The target is FMN-dependent NADH:quinone oxidoreductase from Bradyrhizobium sp. Both chains are numbered sequentially as shown.

Target sequence: MKLLHIDSSIAGVGSVTRELSAEIVALLKGADKSWNVIYRDLVAEPLSHLTGGYLAALQGAPADQAVQADVGAGLAVMEDFLAADVIVIGAPMYNFGVPSQLKAWIDRLAVPGKTFSYGEHGPVGLCKGKKVIVASARGGIFSAGSPLAALDHQENYLLSFFGFLGIAEISFVRAEGVALGPVVRAKAIAAAKEHAAKLAA

Starting binder, a nanobody: QVQLQESGGGLVQPGGSLRLSCAASGFLVSATELRWYRQAPGEEREFVAFISGGDGSTNYADSVKGRFTISRDNGKNTLYLQMNSLKPEDTAVYFCVAGFMPFIESWGQGTQVTVSS

Predicted starting complex, target first:
């Protein structure tokens, strides 16, 4: 069983999503010792912005050394993603969406013939059977029923993107309000860890 | 630079056959998801056939299934559409299409196929 663990927070030791994603992975490993974990820190080792040259080279166009290196990085990302049975993603909300470093990783994943294909009725996802668990954090309160709920382009984007790839099982282990003071932050993290324990059981 | 150039269109009688070609440059047909679309006058573009860049698996629109065959020649970097048992309703401009990301595509200029008695 292969587990892909992705972190994308620009914060270091104090990051809520780094703490939660590590907790989720630890809980999964505690429940099943067969997990082989591949870890990728998208801040420590970022991917480049998507380019036209990259897309053409991925499809066999001649490419200079820099583009060839970028294709190699993208193929390594794809190899890890295709091999994974479960993907655990640390995803803080930045500016209502996903971190730019996470978006650069996402831009490597939607490849015709590998993760989706075209049929008579449009695109069809090829990644059935994978499970995604998102360690989701946000400074404010964005959950359903709150005044800012319509601004949650982070979880809605991730749901839509992985759904397009055919991934039906996506769960959000959420800590919100983490910028509203230390008591609210501690309570949000504790509740998220309790949720993670139930999800991993 | 990605380029797609269709050829092989023309006028044909009902029941006849044509083979369309799509010469590709700037990418490898063997590594690319490729499709044929068609557009009749006053109608929207219609999916015809696709071939996977990986394993070469194929799909066809119901209206052409059993009559049309998509294929490629990797040595010539060319995509084909063999069209048999042609009907007047197959009259259209036929486009080859290369897909790079969801909804990010390159289209050829098209070739006219006219089926008339």
């Amino acid at each position: 069983m292969k587990l892909l663990h992705i972190d994308s927070s620009i914060a270091g030791v104090g990051s809520v999503t780094r703490e939660l994603s590590a907790e989720i992975v630890a809980l999964l490993k505690g429940a099943d010792k067969s997990w082989n974990v591949i870890y990728r820190d998208l801040v420590a080792e970022p991917l480049s912005h998507l380019t036209g040259g990259y897309l053409a080279a991925l499809q066999g166009a001649p490419a200079d050394q820099a583009v060839q290196a970028d294709v190699g990085a993208g193929l390594a990302v794809m190899e890890d993603f295709l091999a994974a049975d479960v993907i655990v993603i640390g995803a803080p909300m930045y500016n209502f969406g996903v971190p730019s470093q996470l978006k650069a990783w996402i831009d490597r994943l939607a490849v015709p013939g590998k993760t989706f294909s075209y049929g008579e009725h449009g695109p069809v996802g090829l990644c059935k059977g994978k499970k995604v668990i998102v360690a989701s954090a946000r400074g404010g309160i964005f959950s359903a029923g709150s005044p800012l709920a319509a601004l949650d382009h982070q979880e809605n984007y991730l749901l839509s993107f992985f759904g397009f790839l055919g991934i039906a099982e996506i769960s959000f282990v959420r800590a919100e309000g983490v910028a509203l003071g230390p008591v609210v932050r501690a309570k949000a993290i504790a509740a998220a860890k309790e949720h993670a324990a139930k999800l991993a059981a | 630079q990605v380029q797609l150039q269709e050829s092989g269109g023309g006028l044909v009688q009902p029941g006849g056959s044509l083979r369309l070609s799509c010469a590709a440059s700037g990418f490898l047909v063997s590594a690319t998801e490729l499709r044929w679309y068609r557009q009749a006058p006053g109608e929207e573009r219609e999916f015809v056939a696709f071939i996977s860049g990986g394993d070469g698996s194929t799909n066809y629109a119901d209206s052409v299934k059993g009559r049309f065959t998509i294929s490629r020649d990797n040595g010539k970097n060319t995509l084909y559409l063999q069209m048999n048992s042609l009907k007047p309703e197959d009259t259209a401009v036929y486009f080859c299409v290369a897909g790079f990301m969801p909804f990010i595509e390159s289209w050829g200029q098209g070739t006219q196929v006219t089926v008339s008695s």

Every structure and every binding outcome described here was computed by a model; none was measured in a laboratory.

## Mutant 1: F50L

The first substitution was F50L, in CDR2 of the binder. In the starting nanobody, which served as the first parent sequence, Phe50 rested against Tyr118 of the target.

Against the parent sequence, the F50L mutant was predicted to win on affinity, by a plain margin, and it became the new parent sequence.

Leu50 kept the contact with the target's Tyr118, and the binder's Ala61 now also touched Glu120 of the target. A likely reason is that a smaller nonpolar side chain was enough to cover the tyrosine ring, so the bulk of Phe was not needed.

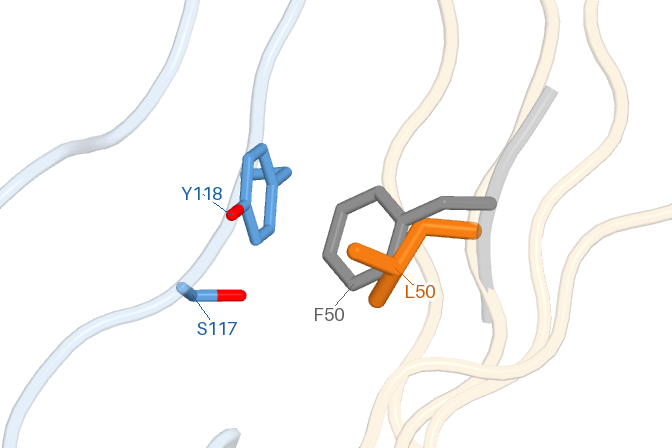
F50L in close-up, with the old side chain in gray, the new one in orange, and Ser117 and Tyr118 of the target in blue. Dashes in these pictures mark polar contacts in a single prediction; the discussion ignores those that don't recur across predictions.

## Mutant 2: P102V

P102V changed the tip of the binder's long CDR3 loop. Pro102 sat among three nonpolar target residues: Ala110, Phe116 and Phe164.

The predicted verdict on P102V was strongly reduced binding, and the parent sequence was kept.

Val102 still touched Phe116 and Phe164 but no longer reached Ala110. Valine is as greasy as proline, so polarity cannot be the explanation. The difference in shape between the two side chains may be, though one lost contact is thin evidence for so large a drop.

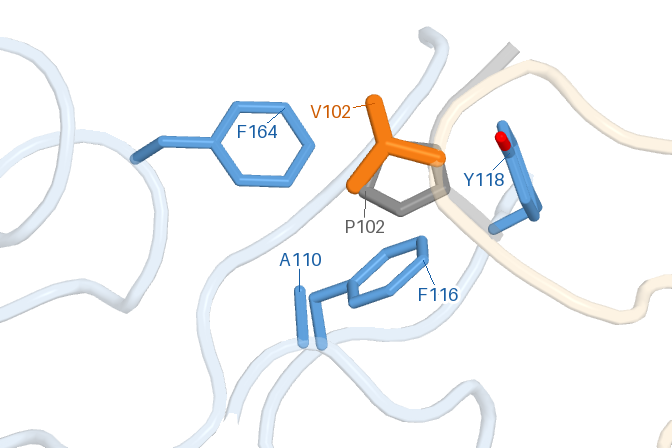
P102V in close-up, with Ala110, Phe116, Tyr118 and Phe164 of the target.

## Mutant 3: P102E

The same CDR3 position was changed again, this time to an acid. The parent sequence still had Pro102 against the target's Ala110, Phe116 and Phe164.

Applied to the parent sequence, P102E was predicted to disfavor binding by a wide margin, so it was not carried forward.

The model did not place Glu102 reliably, so its contacts cannot be read. The probable problem is that a charged side chain was put where the target offers mostly nonpolar surface.

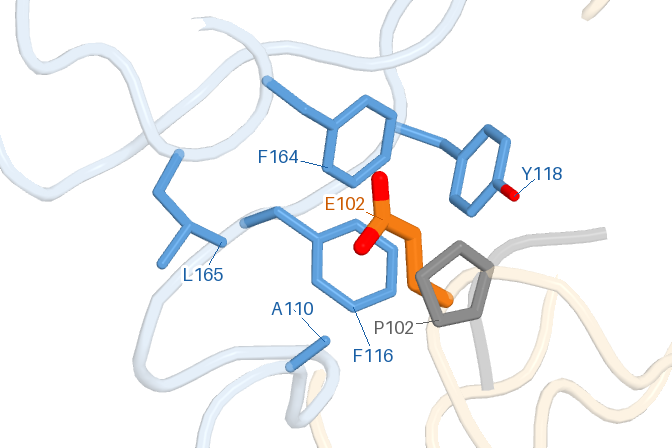
P102E in close-up, with the mutant laid onto the parent's pose and Ala110, Phe116, Tyr118, Phe164 and Leu165 of the target shown.

## Mutant 4: G99K

G99K placed a long, positively charged side chain earlier in CDR3. Gly99, which has no side chain, had only grazed Gln59 and Pro112 of the target.

Against the parent sequence, the G99K mutant was predicted to lose heavily on affinity, and the parent sequence stayed in place.

Lys99 had no dependable position in the model, so there are no new contacts to interpret. Its size may have been hard to fit where glycine had been, but the model does not show this directly.

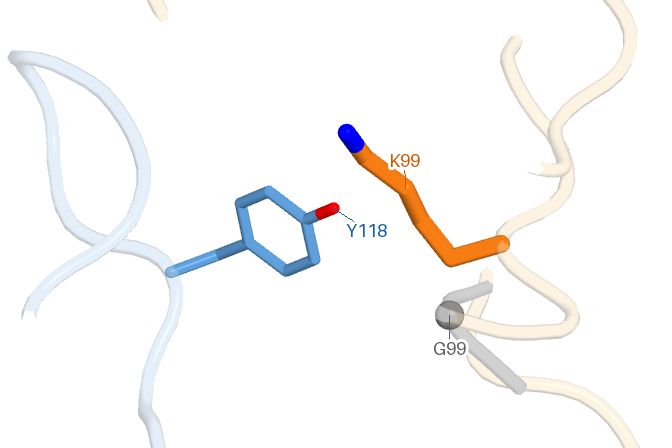
G99K in close-up, with Tyr118 of the target.

## Mutant 5: L28K and G54D

Two substitutions came together. In CDR1, L28K replaced a leucine that lay against the target's Gly60 and was joined to Gln59 by a hydrogen bond between the two backbones. In CDR2, G54D replaced a glycine with no steady target contact.

The predicted verdict on L28K with G54D was plainly improved binding, and the double mutant became the parent sequence.

Lys28 kept both of Leu28's contacts. Asp54 touched Gly113 and Lys114 of the target and formed a salt bridge with Lys114. The binder's Asn59 also gained a hydrogen bond to the backbone of the target's Tyr118. The pairing of opposite charges at Asp54 is the likeliest source of the gain, but the two substitutions were not tested apart.

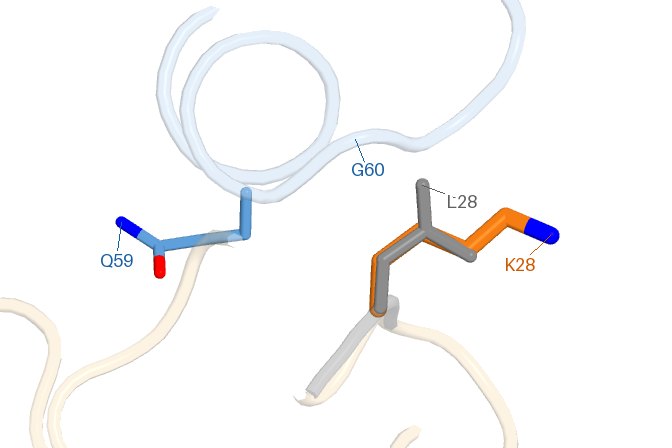
L28K in close-up, with Gln59 and Gly60 of the target.

## Mutant 6: K28T and R35Y

Both substitutions were in CDR1. Lys28 held the backbone bond to the target's Gln59 and lay against Gly60, while Arg35 rested on Tyr118.

Applied to the parent sequence, K28T with R35Y was predicted to disfavor binding strongly, and neither change was kept.

Thr28 preserved the backbone bond, and its side chain bonded to the backbone of Gly60. Tyr35 still lay against Tyr118. Elsewhere, the binder's Leu50 lost its contact with Tyr118, Asp54 its contact with Gly113, and Asn59 its hydrogen bond. These losses in CDR2 and nearby may have contributed, but the contacts do not show which substitution was responsible.

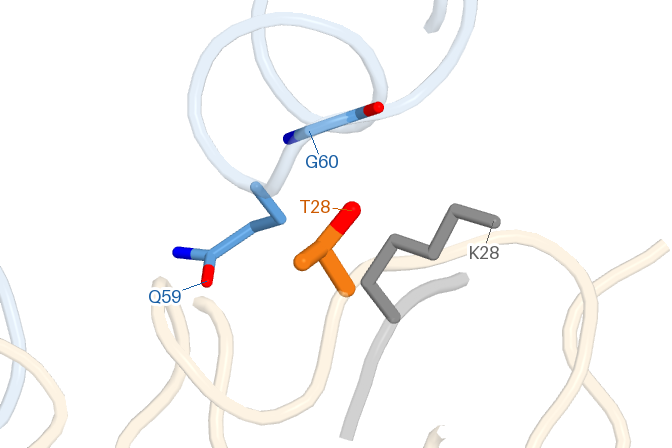
K28T in close-up, with Gln59 and Gly60 of the target.

## Mutant 7: G99L

G99L returned to the CDR3 glycine that only skimmed the target's Gln59 and Pro112, this time adding a nonpolar side chain.

Against the parent sequence, which still had Arg35, the G99L mutant was predicted to lose on affinity by a wide margin. The parent sequence was retained.

Even so, Leu99 made sensible-looking contacts with Pro112, Phe116 and Tyr118 of the target. The one recorded loss was the hydrogen bond from the binder's Asn59 to the backbone of Tyr118, which seems small beside such a drop. The contacts do not explain this result.

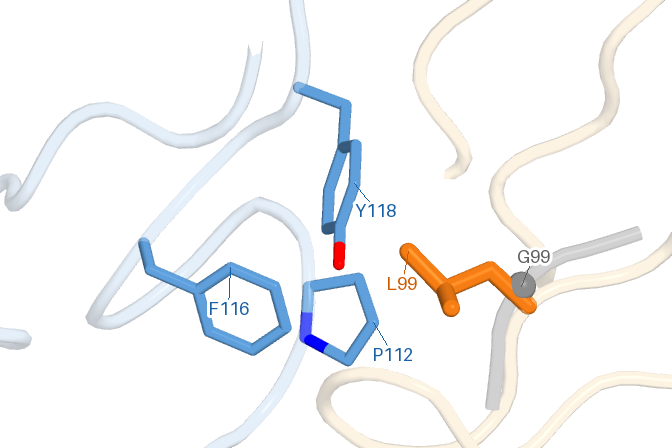
G99L in close-up, with Pro112, Phe116 and Tyr118 of the target.

## Mutant 8: R35Y and G99L

This mutant combined two substitutions already seen, R35Y in CDR1 and G99L in CDR3. In the parent sequence, Arg35 lay against the target's Tyr118, and Gly99 had little contact with anything.

The predicted verdict on R35Y with G99L was plainly improved binding, and the pair entered the parent sequence.

Tyr35 lay against Tyr118 and hydrogen-bonded to Ser117 and to the backbone of Tyr118. Leu99 contacted Pro112, Phe116 and Tyr118, and the binder's Glu105 gained a hydrogen bond to Tyr118. These gains came despite the loss of the same three contacts by Leu50, Asp54 and Asn59 as in Mutant 6. Since G99L had failed beside Arg35, its benefit appears to depend on Tyr35, perhaps because an uncharged aromatic residue is a better neighbor for leucine.

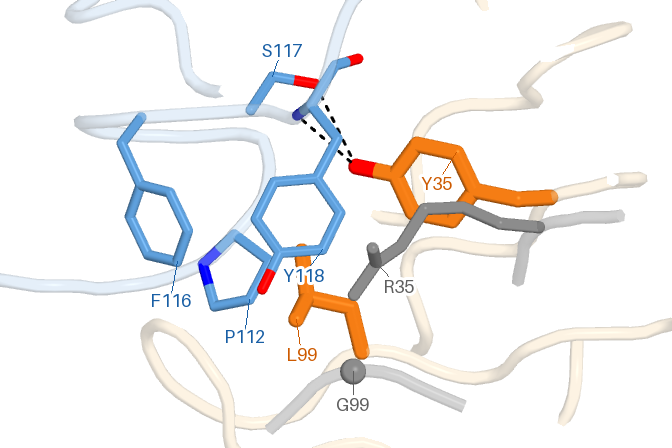
G99L and R35Y in close-up, with Pro112, Phe116, Ser117 and Tyr118 of the target.

## Mutant 9: E33T and F103L

E33T was in CDR1 and F103L in CDR3. Glu33 touched the target's Pro112 and hydrogen-bonded to Ser117. Phe103 lay against Pro123 and Phe164, while its backbone bonded to Tyr118.

Applied to the parent sequence, E33T with F103L was predicted to disfavor binding strongly, so the parent sequence stood.

Neither new residue was placed with confidence. Both substitutions shortened or slimmed a side chain that had been in contact with the target, which may have left gaps, but the two effects cannot be separated.

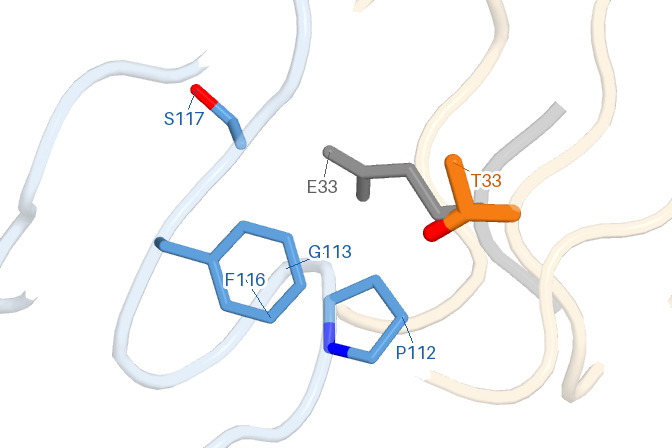
E33T in close-up, with Pro112, Gly113, Phe116 and Ser117 of the target.

## Mutant 10: K28L and Y35R

Both CDR1 positions went back to their starting residues. Lys28 had its backbone bond to the target's Gln59 and its contact with Gly60. Tyr35 had its contact with Tyr118 and its hydrogen bonds to Ser117 and the Tyr118 backbone.

Against the parent sequence, the K28L and Y35R mutant was predicted to lose badly on affinity, and it was set aside.

Leu28 reproduced the contacts of Lys28. Arg35 kept only the contact with Tyr118 and lost both hydrogen bonds. The binder's Glu105 also lost its bond to Tyr118, Phe103 its contact with Pro123, and Asp54 its packing against Lys114. The mutant again placed Arg35 beside Leu99, the combination that fared poorly in Mutant 7, so Y35R is the likelier cause, though K28L was not tested alone.

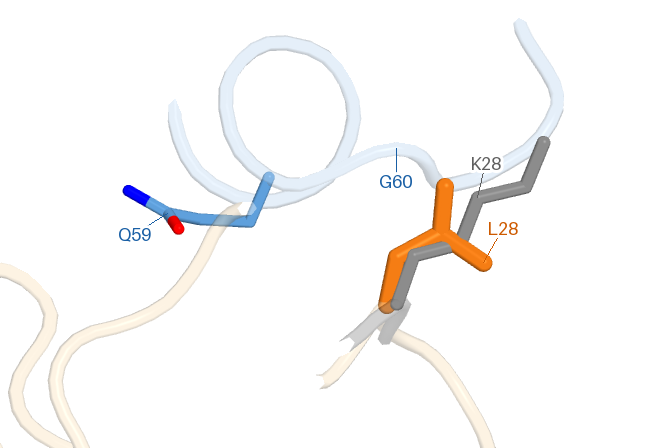
K28L in close-up, with Gln59 and Gly60 of the target.

## Mutant 11: A31H and P102D

A31H enlarged a small CDR1 residue that rested on the target's Gln59. P102D put a short acid in place of the CDR3 proline that contacted Ala110, Phe116 and Phe164.

The predicted verdict on A31H with P102D was strongly reduced binding, and the parent sequence was unchanged.

His31 only brushed Leu58 and Gly60, and Asp102 only brushed Leu50 and Ala110. The binder's Met101 moved from the target's Leu50 to Tyr54, Arg108 and Val111, while Thr32 lost its bond to Gln59 and Asp54 its salt bridge. A charge at position 102 again seems a poor match for nonpolar surroundings, though A31H may have added to the loss.

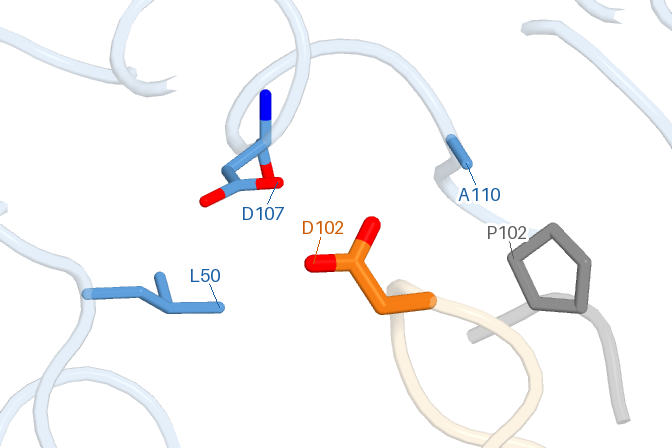
P102D in close-up, with the parent binder laid onto the new pose and Leu50, Asp107 and Ala110 of the target shown.

## Mutant 12: S52L and P102D

P102D appeared again, now with S52L in CDR2. Ser52 had only slight contact with the target's Gly113, while Pro102 still sat among Ala110, Phe116 and Phe164.

Applied to the parent sequence, S52L with P102D was predicted to disfavor binding by a large margin, and neither substitution was adopted.

The model gave no trustworthy position for either new residue. The acid among nonpolar residues is a plausible cause, while the effect of S52L remains unknown.

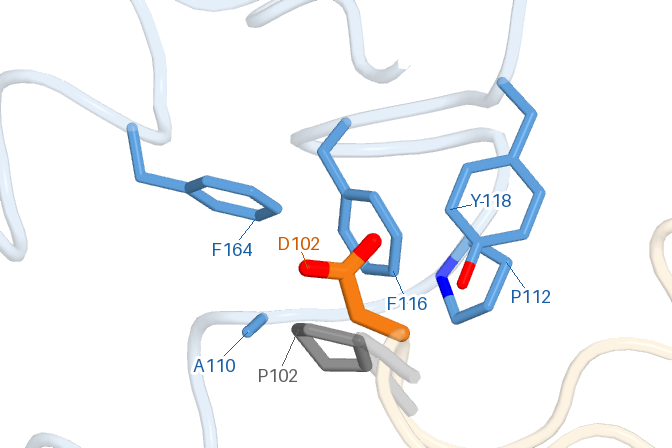
P102D in close-up, with the mutant laid onto the parent's pose and Ala110, Pro112, Phe116, Tyr118 and Phe164 of the target shown.

## Mutant 13: D54S

D54S replaced the CDR2 aspartate that lay against the target's Lys114 and formed a salt bridge with it.

Against the parent sequence, the D54S mutant was predicted to roughly tie on affinity. The parent sequence, with Asp54, was kept.

Ser54 gave up the salt bridge, but its side chain hydrogen-bonded to the backbone of the target's Gly113. One polar contact may have made up for the other.

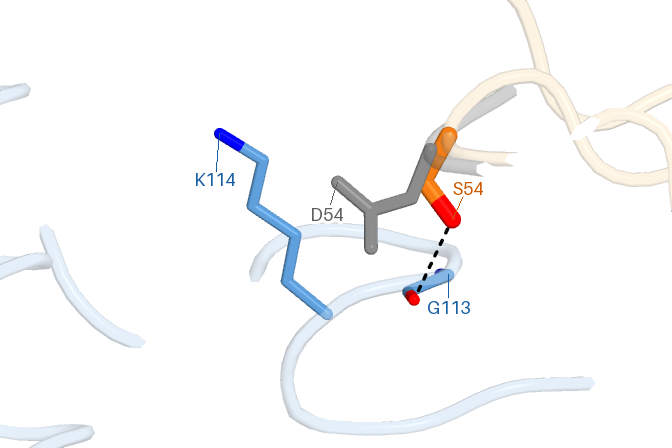
D54S in close-up, with Gly113 and Lys114 of the target.

## Mutant 14: L50F and D54G

Two CDR2 positions went back to their starting residues. Leu50 now made only light contact with the target's Ser117 and Tyr118, while Asp54 held Lys114 through packing and a salt bridge.

The predicted verdict on L50F with D54G was plainly reduced binding, and the parent sequence remained.

Neither Phe50 nor Gly54 had a steady target contact. The binder's Glu33 gave up its hydrogen bond to Ser117 and moved against Gly113, and Glu105 now packed against Tyr118. Glycine has no side chain to make a polar contact, which may explain part of the loss, but L50F could also have contributed.

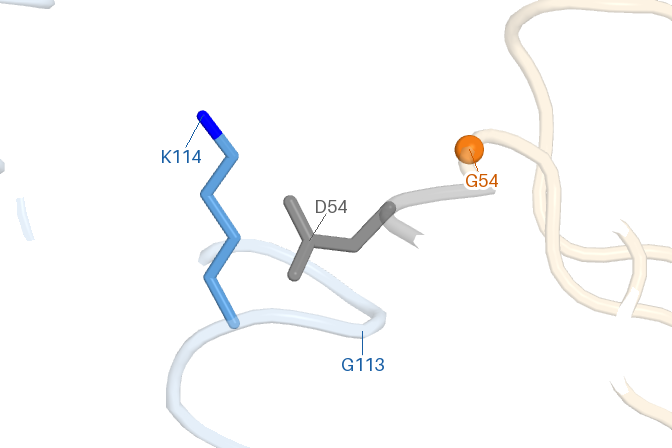
D54G in close-up, with Gly113 and Lys114 of the target.

## Mutant 15: L50F and F100L

L50F was paired with F100L in CDR3. Leu50 lightly touched the target's Ser117 and Tyr118, and Phe100 lay against Leu55 and Gln59.

Applied to the parent sequence, L50F with F100L was predicted to disfavor binding by a plain margin, and the parent sequence was kept.

Phe50 only grazed Ser117, and Leu100 kept Gln59 but lost Leu55. Asp54 no longer packed against Lys114, although the binder's Thr32, Glu33 and Glu105 gained contacts with Gln59, Gly113 and Tyr118 respectively. The smaller Leu100 probably covered less of the target, but the share due to each substitution is unknown.

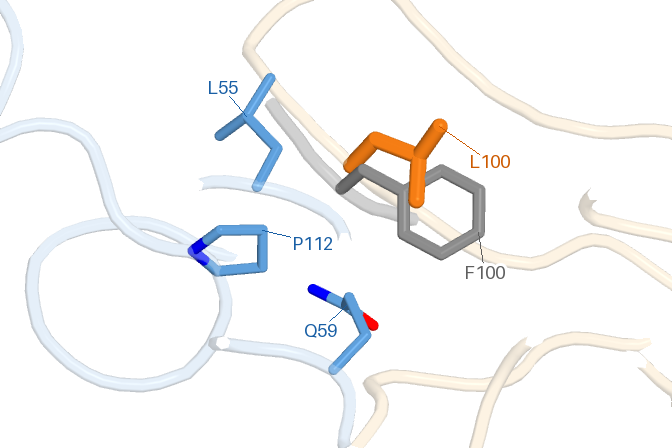
F100L in close-up, with Leu55, Gln59 and Pro112 of the target.

## The final design

The best design overall was the parent sequence set by Mutant 8. It carries L28K, R35Y, F50L, G54D and G99L, and was predicted to bind far better than the starting nanobody.

Final binder sequence: QVQLQESGGGLVQPGGSLRLSCAASGFKVSATELYWYRQAPGEEREFVALISGDDGSTNYADSVKGRFTISRDNGKNTLYLQMNSLKPEDTAVYFCVALFMPFIESWGQGTQVTVSS

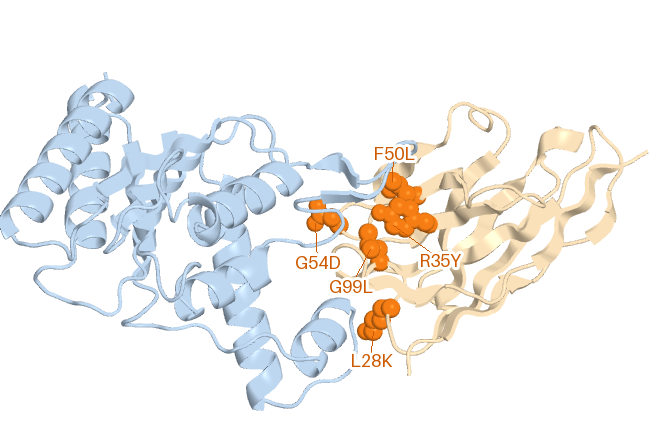
The whole final complex, with the target in pale blue, the binder in pale orange, and the side chains that differ from the start shown as orange spheres.

## What this target wants from a binder

The predictions favor a CDR3 that presents nonpolar side chains to the target. Position 102 gave the clearest signal: proline was favored over valine, glutamate and aspartate, although aspartate was only tried alongside other changes. Acids are best avoided there, and valine's failure suggests that being nonpolar is not enough.

Positions 35 and 99 should be chosen together. Tyrosine at 35 with leucine at 99 was favored, while leucine at 99 beside arginine at 35 was not. Lysine at 99 also did poorly beside that arginine. Tyrosine at 35 was never tested alone.

At position 50, leucine was favored over phenylalanine in the one clean comparison, and both later returns to phenylalanine, each with a second change, fared worse. Position 54 seems to want a small polar side chain that can reach the target's Gly113 or Lys114. Aspartate and serine came out about equal, so the salt bridge looks useful but not essential.

Other lessons are less certain. Glu33 and Phe103 are probably worth keeping, as is the aromatic ring of Phe100, but each was changed only in company. At position 28, leucine, lysine and threonine all kept the backbone bond to Gln59, so the best side chain there is unresolved. Asp62 of the binder lies near the target's Glu120, a pairing of like charges that no mutant tested.